# Mutating a nanobody against a DUF218 domain-containing protein

The target is a DUF218 domain-containing protein from Paracoccaceae: MTPYVIVLGAAVWPGGVASPTLARRASHAAALALQTGGTVITTGGLGKHPPTEAAVAAAICAGLGVPGDRILTEVLSTTTYENLANAKRLMPAGATAVIVTDYYHLPRARLTAWALGINATGSFPRGGLRQTPLHRHLRQVLREALALPVYAVRLALGRHPKD

The starting nanobody, numbered sequentially along its chain, is: EVQLVESGGGLVQPGGSLRLSCAASGFKLEFAFMSWVRQAPGKGLEWIGRIFYQAPPQYNPSLQSLVTISRDNSKNTLYLQMNSLRAEDTATYYCARFAYYKGEFDYWGQGTTVTVSS

Computed backbone of the complex, before any changes:
């Protein structure tokens, strides 16, 4: 069974332009889908600037050659939990997935997928890593390290009405 | 402000080669879908190809053997290499940014004219 490719949203800049983060994630997801024949699920709702993160990522995947019938969009999510929960609803029972996001976010994303019962692996784009200064890498890793225990506790306490 | 400025056009003999440049300002070419488009005298627009990020360039199949699109991210400049030029390649050549969320080109350069004459 060919895995679905779930791409987690990132910022859309003014004028509906993908941030470099969103462009890298969407490009990586498109490459995986083209290599495997899999279906891409783009996720992420409206942020600070229209259109939705999912719509922009879908347009990038389509522009890179992923056929339209292999692109699904989920435009309402605003959290990692919502991204994955809503993506799960678009997948058939028993489907596998590859979660595409940045490397520092994968532990939280995979923990969340596990809690939701999604059979998923992770993948991250490697572009821009050498060009990103070390303090930014450290800040992102620290932010995720601080967030992960909180997220794990909330997930372990069961179903939140909002998550 | 977004600007696109093409250069490198001119007169060339049949069989010759030419490299066109498109200098961009106001945005990063690397993260945009950028295309080359041409218009022969009295004819409509013909899409040549496009480039985006790290994906391989995509080309109009009828032109694929004659052209190469490349980009220098440090100079924010797009290139079109054309080889084995023929009279039918005489045209004004434009670089254009594709607004993928609108499905149309939102910025065009003024164009550079290539004349292939025997």
């Amino acid at each position: 069974m060919t895995p679905y490719v779930i791409v987690l949203g990132a910022a859309v800049w003014p004028g509906g332009v993908a941030s470099p983060t969103l462009a890298r994630r969407a490009s990586h997801a498109a490459a995986l889908a083209l290599q495997t024949g899999g279906t891409v699920i783009t996720t992420g709702g409206l942020g600070k600037h229209p259109p939705t993160e999912a719509a922009v990522a879908a347009a990038i995947c389509a522009g890179l050659g992923v056929p339209g019938d292999r692109i699904l969009t989920e435009v309402l999510s605003t959290t990692t939990y919502e991204n994955l929960a809503n993506a799960k609803r678009l997948m058939p029972a028993g489907a596998t997935a590859v979660i595409v996001t940045d490397y520092y976010h994968l532990p939280r994303a995979r923990l969340t997928a596990w809690a939701l019962g999604i059979n998923a692996t992770g993948s991250f784009p490697r572009g821009g890593l050498r060009q990103t200064p070390l303090h930014r890498h450290l800040r992102q890793v620290l932010r995720e390290a601080l967030a992960l225990p909180v997220y794990a506790v909330r997930l372990a306490l069961g179903r939140h009405p909002k998550d | 402000e977004v600007q696109l400025v093409e250069s490198g056009g001119g007169l060339v003999q049949p069989g010759g080669s030419l490299r066109l440049s498109c200098a961009a300002s106001g945005f990063k070419l690397e993260f945009a879908f950028m295309s080359w488009v041409r218009q022969a005298p009295g004819k409509g627009l013909e899409w040549i190809g496009r480039i985006f990020y790290q994906a391989p360039p995509q080309y109009n199949p009828s032109l694929q053997s004659l052209v190469t699109i490349s980009r220098d991210n440090s100079k924010n400049t797009l290139y079109l290499q054309m080889n084995s030029l023929r009279a039918e390649d005489t045209a004004t050549y434009y670089c254009a940014r594709f607004a993928y969320y609108k499905g149309e080109f939102d910025y065009w350069g003024q164009g550079t004219t290539v004349t292939v004459s025997s």

All structures and outcomes here are computed predictions, and none has been checked by experiment.

1. The first variant puts glutamate in place of Phe31 and tyrosine in place of Phe33, both in the binder's CDR1 loop. Phe31 rests against target Pro20 and Arg24, and Phe33 against Ile60, Gly63 and Leu64. This variant is predicted to bind far more weakly than the running best, the starting design. No reliable bound structure emerges. Adding polar groups to largely greasy contacts may be costly, though either mutation could be responsible.

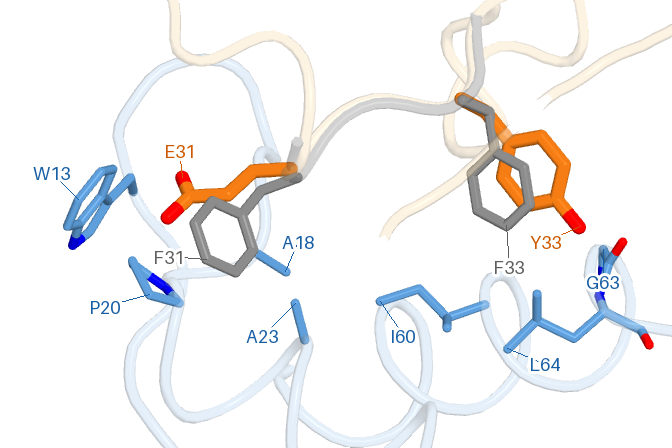
Glu31 and Tyr33 overlaid on the earlier pose near target Pro20, Ile60 and Leu64, with old side chains gray, new ones orange and target residues blue. In every panel, a dashed line is a polar contact in that particular model; the discussion ignores those that don't recur across predictions.

2. Glutamate in place of Phe31 now comes with tryptophan in place of Tyr100. In CDR3, Tyr100 hydrogen-bonds to the backbone of target Ala18 and lies against Val56, Ala59 and Ile60. If we introduce this pair, we see much looser predicted binding. The model cannot place the binder with confidence. Glu31 is the common suspect in both variants so far, but the bulky tryptophan may contribute.

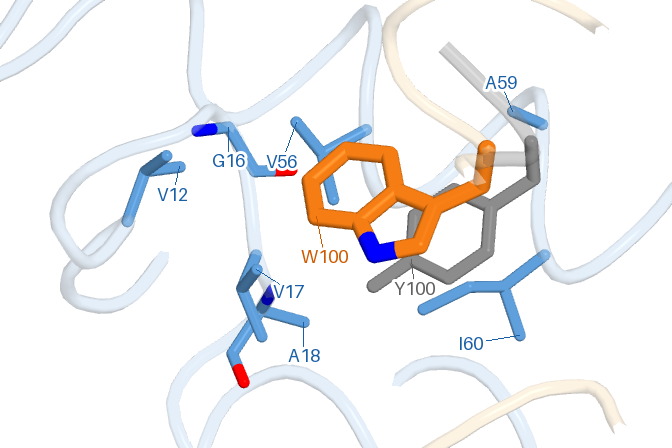
Trp100 overlaid on the earlier pose near target Ala18, Val56, Ala59 and Ile60.

3. Next come glutamine in place of Phe31 and leucine in place of Phe52, a CDR2 residue that contacts target Ile60 and Leu64. The variant's computed affinity for the target decreases sharply. Its contacts are uncertain, but both mutations remove aromatic rings, whose broad faces probably cover the target better than these replacements can.

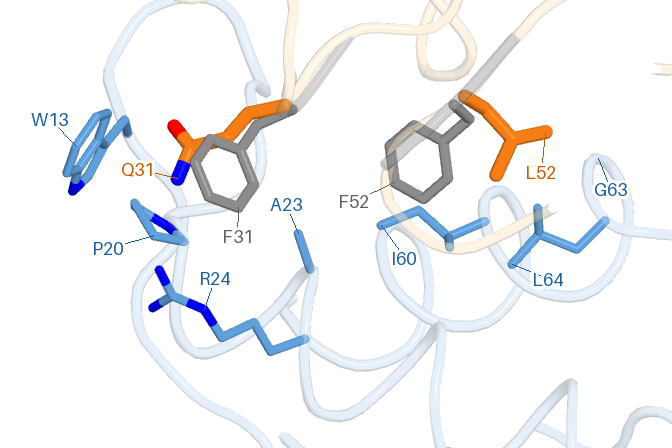
Gln31 and Leu52 overlaid on the earlier pose near target Pro20, Arg24, Ile60 and Leu64.

4. This variant has methionine in place of Ala55, a CDR2 residue that only grazes target Leu64. It is expected to show weaker binding than the running best. No dependable binding geometry is found, so the cause is unclear. A long side chain may be hard to accommodate at this edge of the interface.

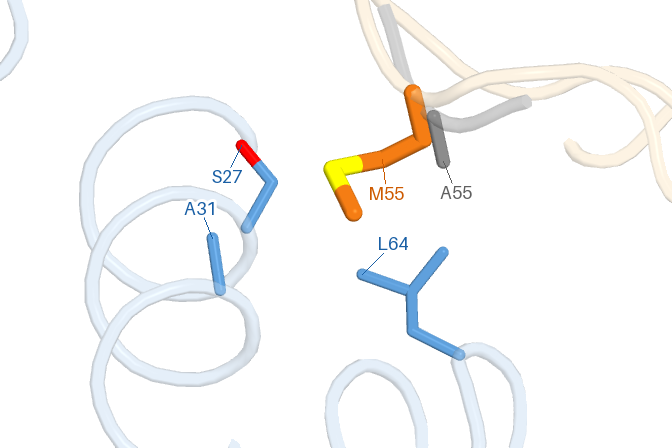
Methionine in place of binder Ala55, with target Ser27, Ala31 and Leu64.

5. Here the only mutation is glutamate in place of Phe52, the ring lying against target Ile60 and Leu64. If we introduce it, the prediction is far looser binding. The complex is no longer well defined. A likely reason is that a carboxylate must shed water to sit against these hydrocarbon side chains, which offer it no polar partner in return.

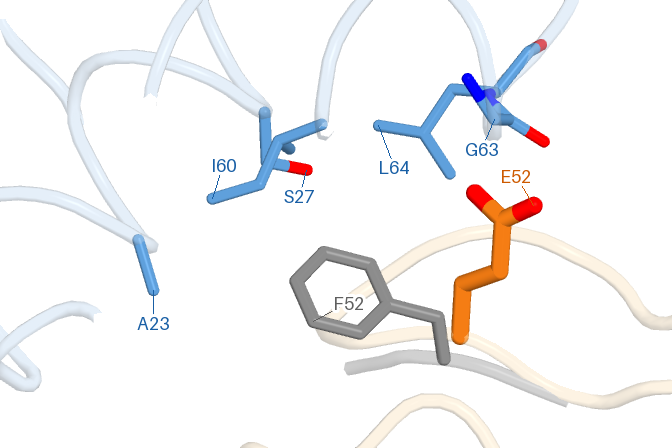
Glu52 overlaid on the earlier pose near target Ala23, Ile60 and Leu64.

6. Threonine in place of Lys28 is paired with tyrosine in place of Phe52. Lys28 has no lasting contact with the target, whereas Phe52 meets Ile60 and Leu64. The variant's predicted affinity decreases, and its placement on the target is uncertain. The added hydroxyl may be unwelcome in a hydrophobic spot, although an effect from position 28 cannot be excluded.

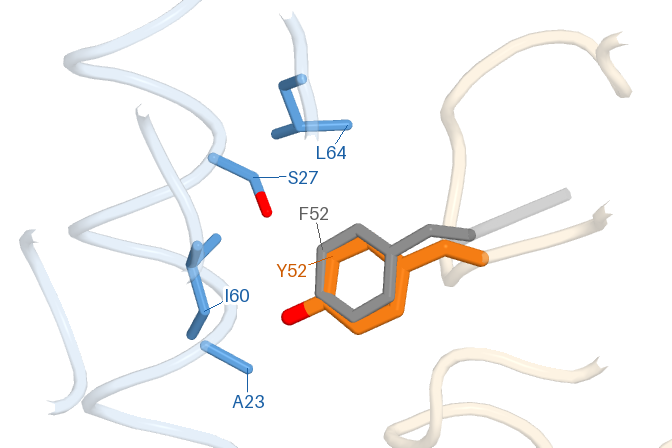
Tyrosine in place of binder Phe52, with target Ala23, Ser27, Ile60 and Leu64.

7. Now we have tyrosine in place of Phe31 and leucine in place of Gln58. Phe31 sits on target Pro20 and Arg24, while Gln58 brushes Gly63 and Leu64. This variant is expected to bind on par with the running best, so the starting design stays. Tyr31 contacts target Pro20 and Ala23, and Leu58 makes no consistent contact. Keeping a ring of similar size seems to preserve the packing against proline, though the two mutations could also offset each other.

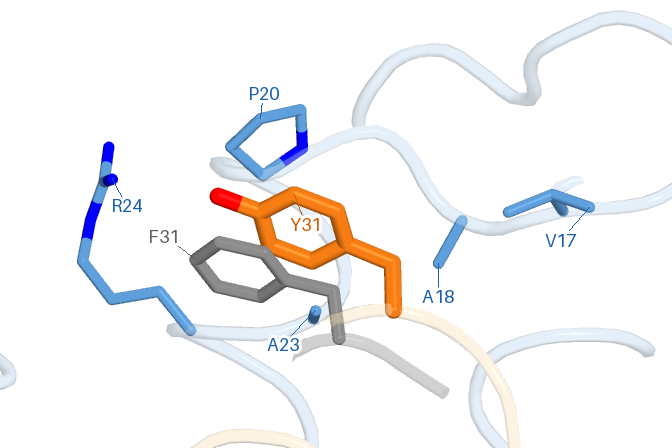
Tyrosine in place of binder Phe31, with target Pro20, Ala23 and Arg24.

8. This variant carries glutamate in place of Gln54 and proline in place of Tyr100. Gln54 lightly touches target Gly127, and Tyr100 bonds to the Ala18 backbone while covering Val56, Ala59 and Ile60. If we introduce both, we see tighter predicted binding, and the variant becomes the running best. Glu54 still just reaches Gly127, and Pro100 keeps only the contact with Ala59, so the contacts do not explain the gain. Proline may stiffen CDR3 in a useful shape, or the new negative charge may help.

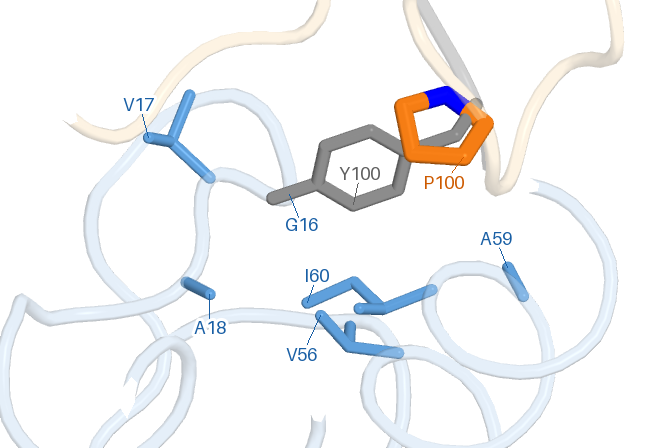
Proline in place of binder Tyr100, with target Ala18, Val56, Ala59 and Ile60.

9. With Glu54 and Pro100 in the running best, the next mutations are serine in place of Phe33 and valine in place of Pro100. Phe33 covers target Ile60, Gly63 and Leu64, and Pro100 meets Ala59. The variant's modelled affinity falls steeply, with no trustworthy bound arrangement. Serine is probably too small and polar to stand in for the ring, and valine lacks proline's backbone constraint. Either loss could matter.

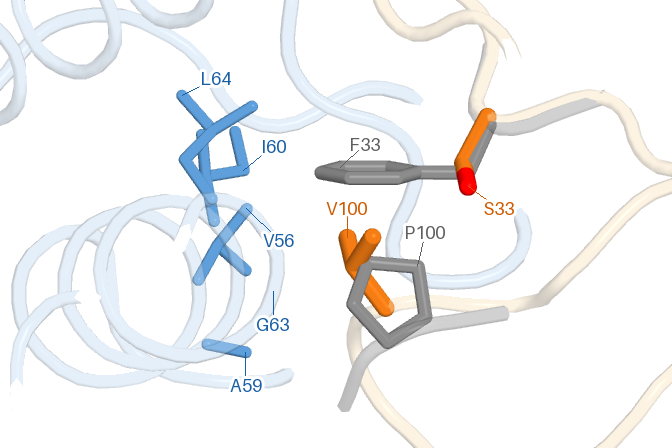
Ser33 and Val100 overlaid on the earlier pose near target Ala59, Ile60, Gly63 and Leu64.

10. Two CDR2 neighbors change together, with aspartate in place of Phe52 and phenylalanine in place of Tyr53. Phe52 contacts target Ile60 and Leu64, and Tyr53 leans on Arg24 and Ser27. The variant is expected to bind much more weakly than the running best. Its contacts cannot be assigned reliably. Aspartate plausibly meets the same trouble as glutamate at position 52, so this says little about the Tyr53 hydroxyl.

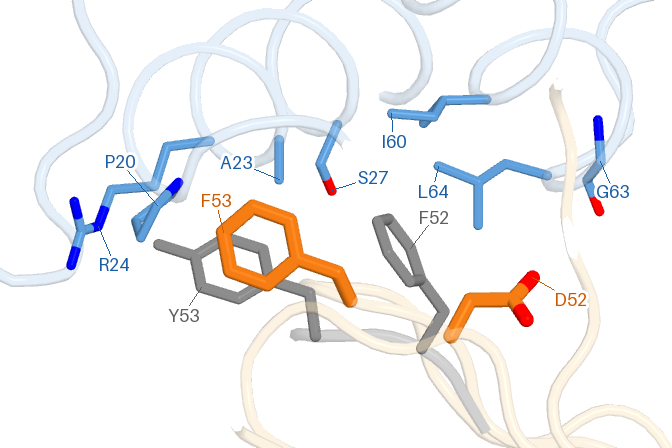
Asp52 and Phe53 overlaid on the earlier pose near target Arg24, Ser27, Ile60 and Leu64.

11. Tryptophan in place of Phe31 accompanies methionine in place of Arg50. In the running best, Phe31 lies against target Pro20, Ala23 and Arg24, while Arg50 skims Gly63 and Leu64. If we make these mutations, we see far looser computed binding. The model settles on no convincing complex. Tryptophan may be too large for this site, or losing arginine's charge and hydrogen-bond donors may hurt.

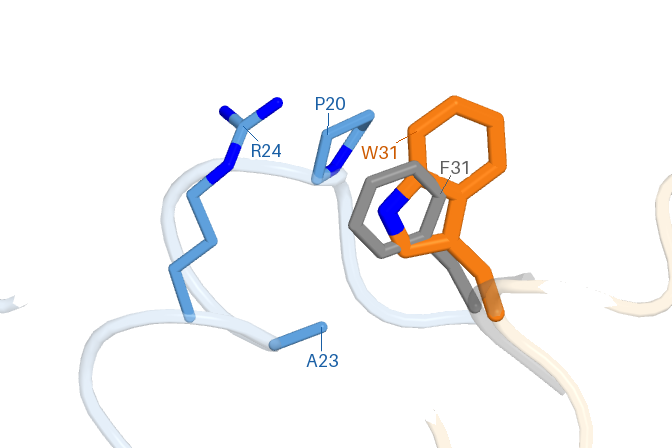
Tryptophan in place of binder Phe31, with target Pro20, Ala23 and Arg24.

12. The sole mutation here is tryptophan in place of Tyr53, which rests against target Arg24 and Ser27. The variant's predicted affinity decreases greatly. No clear binding mode remains to inspect, but being aromatic is evidently not enough at this position. The wider double ring may not fit where tyrosine does.

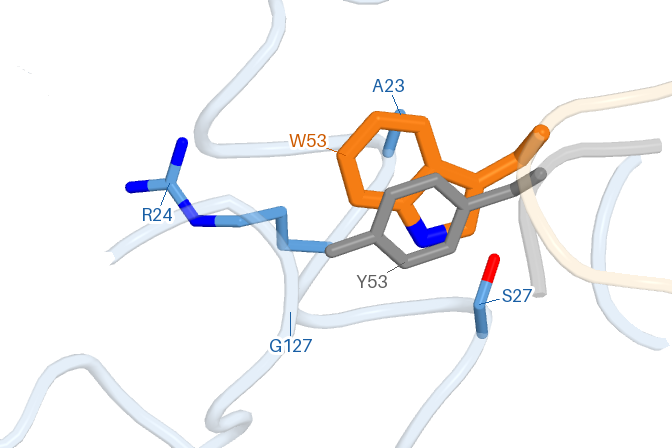
Tryptophan in place of binder Tyr53, with target Ala23, Arg24, Ser27 and Gly127.

13. This variant combines tyrosine in place of Phe31 with methionine in place of Phe52. The first ring contacts target Pro20, Ala23 and Arg24, and the second Ile60 and Leu64. The pair is predicted to give far weaker binding than the running best. The binder's position is left in doubt. Since Tyr31 appears tolerated in variant 7, albeit in a different background, suspicion falls on Met52, whose flexible chain may be a poor substitute for a flat ring.

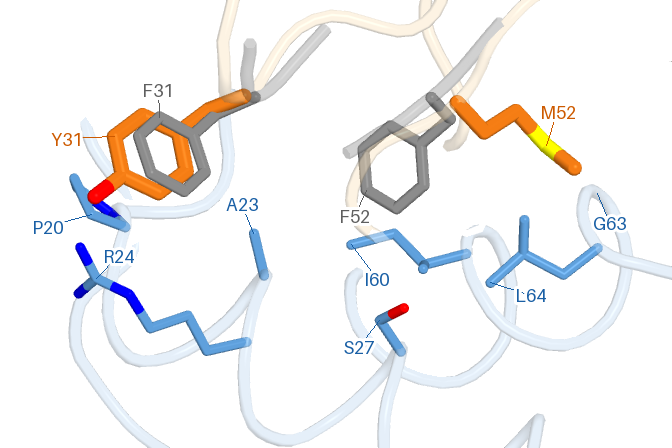
Tyr31 and Met52 overlaid on the earlier pose near target Pro20, Arg24, Ile60 and Leu64.

14. Next are glycine in place of Arg50 and phenylalanine in place of Tyr101. Arg50 makes glancing contact with target Gly63 and Leu64, and Tyr101 sits against target Pro51. If we introduce both, binding is predicted to be much looser. There is no dependable structure to show why. Glycine could destabilize the base of CDR2, or the Tyr101 hydroxyl could matter more than its contacts suggest.

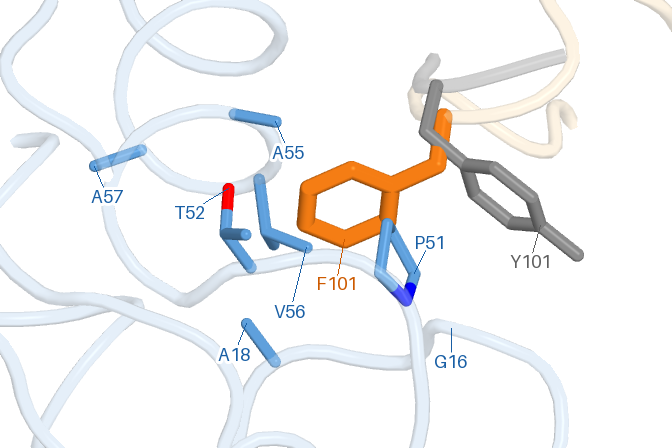
Phe101 overlaid on the earlier pose near target Pro51, Ala55 and Val56.

15. In CDR1, this variant has aspartate in place of Lys28 and isoleucine in place of Leu29. Neither original residue stays in contact with the target. The variant's computed affinity increases, and both mutations join the running best. The new residues make no lasting contact either, so direct interactions do not account for the change. The charge reversal, or a subtle reshaping of the loop that presents Phe31, might.

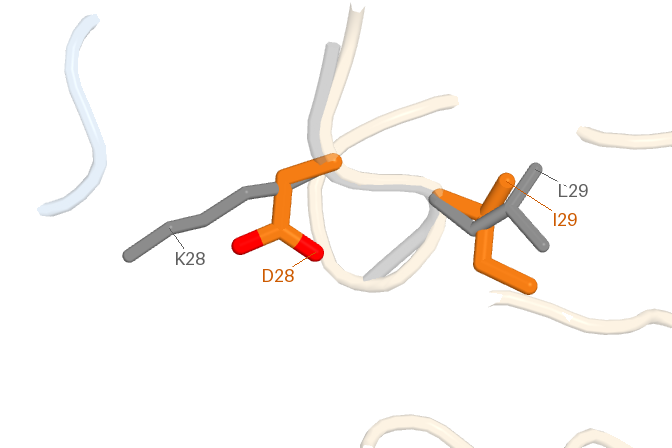
Aspartate in place of binder Lys28 and isoleucine in place of Leu29, with no target residue close enough to draw.

16. This variant puts leucine in place of Ala99, a CDR3 residue with no consistent target contact. It is expected to bind more strongly than the running best, and the mutation is kept. Leu99 just reaches target Gly15 and Val17, and elsewhere binder Gln58 gains a hydrogen bond to the backbone of target Gly63. The longer side chain may add a little hydrophobic contact and adjust how the binder sits.

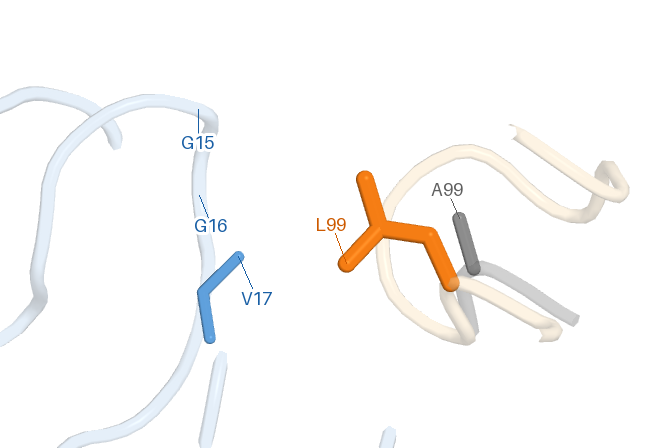
Leucine in place of binder Ala99, with target Gly15, Gly16 and Val17.

The best design overall is variant 16, which carries Asp28, Ile29, Glu54, Leu99 and Pro100. It has a confidently modelled interface and is predicted to bind far better than the start.

Its sequence is: EVQLVESGGGLVQPGGSLRLSCAASGFDIEFAFMSWVRQAPGKGLEWIGRIFYEAPPQYNPSLQSLVTISRDNSKNTLYLQMNSLRAEDTATYYCARFLPYKGEFDYWGQGTTVTVSS

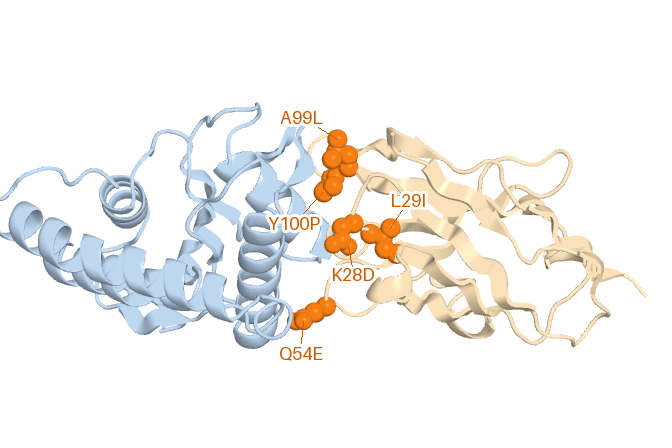
The whole final complex, with the target pale blue, the binder pale orange and side chains that differ from the start as orange spheres.

Against this target, the predictions favor an aromatic core laid across helical surfaces. Binder Phe31 covers target Pro20, Ala23 and Arg24; Phe33 covers Ile60, Gly63 and Leu64; Phe52 spans Ala23, Ile60 and Leu64; and Tyr53 meets Arg24 and Ser27. Single mutations most directly support keeping Phe52 and Tyr53, while position 31 appears to accept tyrosine too.

Around that core, binder Arg50 and Gln58 supply hydrogen bonds to the backbone of target Gly63, and Tyr101 lies against target Pro51 and Ala55. In CDR3, the predictions favor hydrophobic leucine over alanine at 99. They also favor Pro100 together with Glu54, and Asp28 together with Ile29, without separating the members of either pair.

The changes to avoid, by these predictions, are negative charge at binder position 52, tryptophan at 53 and methionine at 55. Paired mutations also caution against other replacements for Phe52, against glutamate, glutamine or tryptophan at 31, and against giving up Phe33 or Arg50. The favored design keeps its central rings and varies the loop residues around them.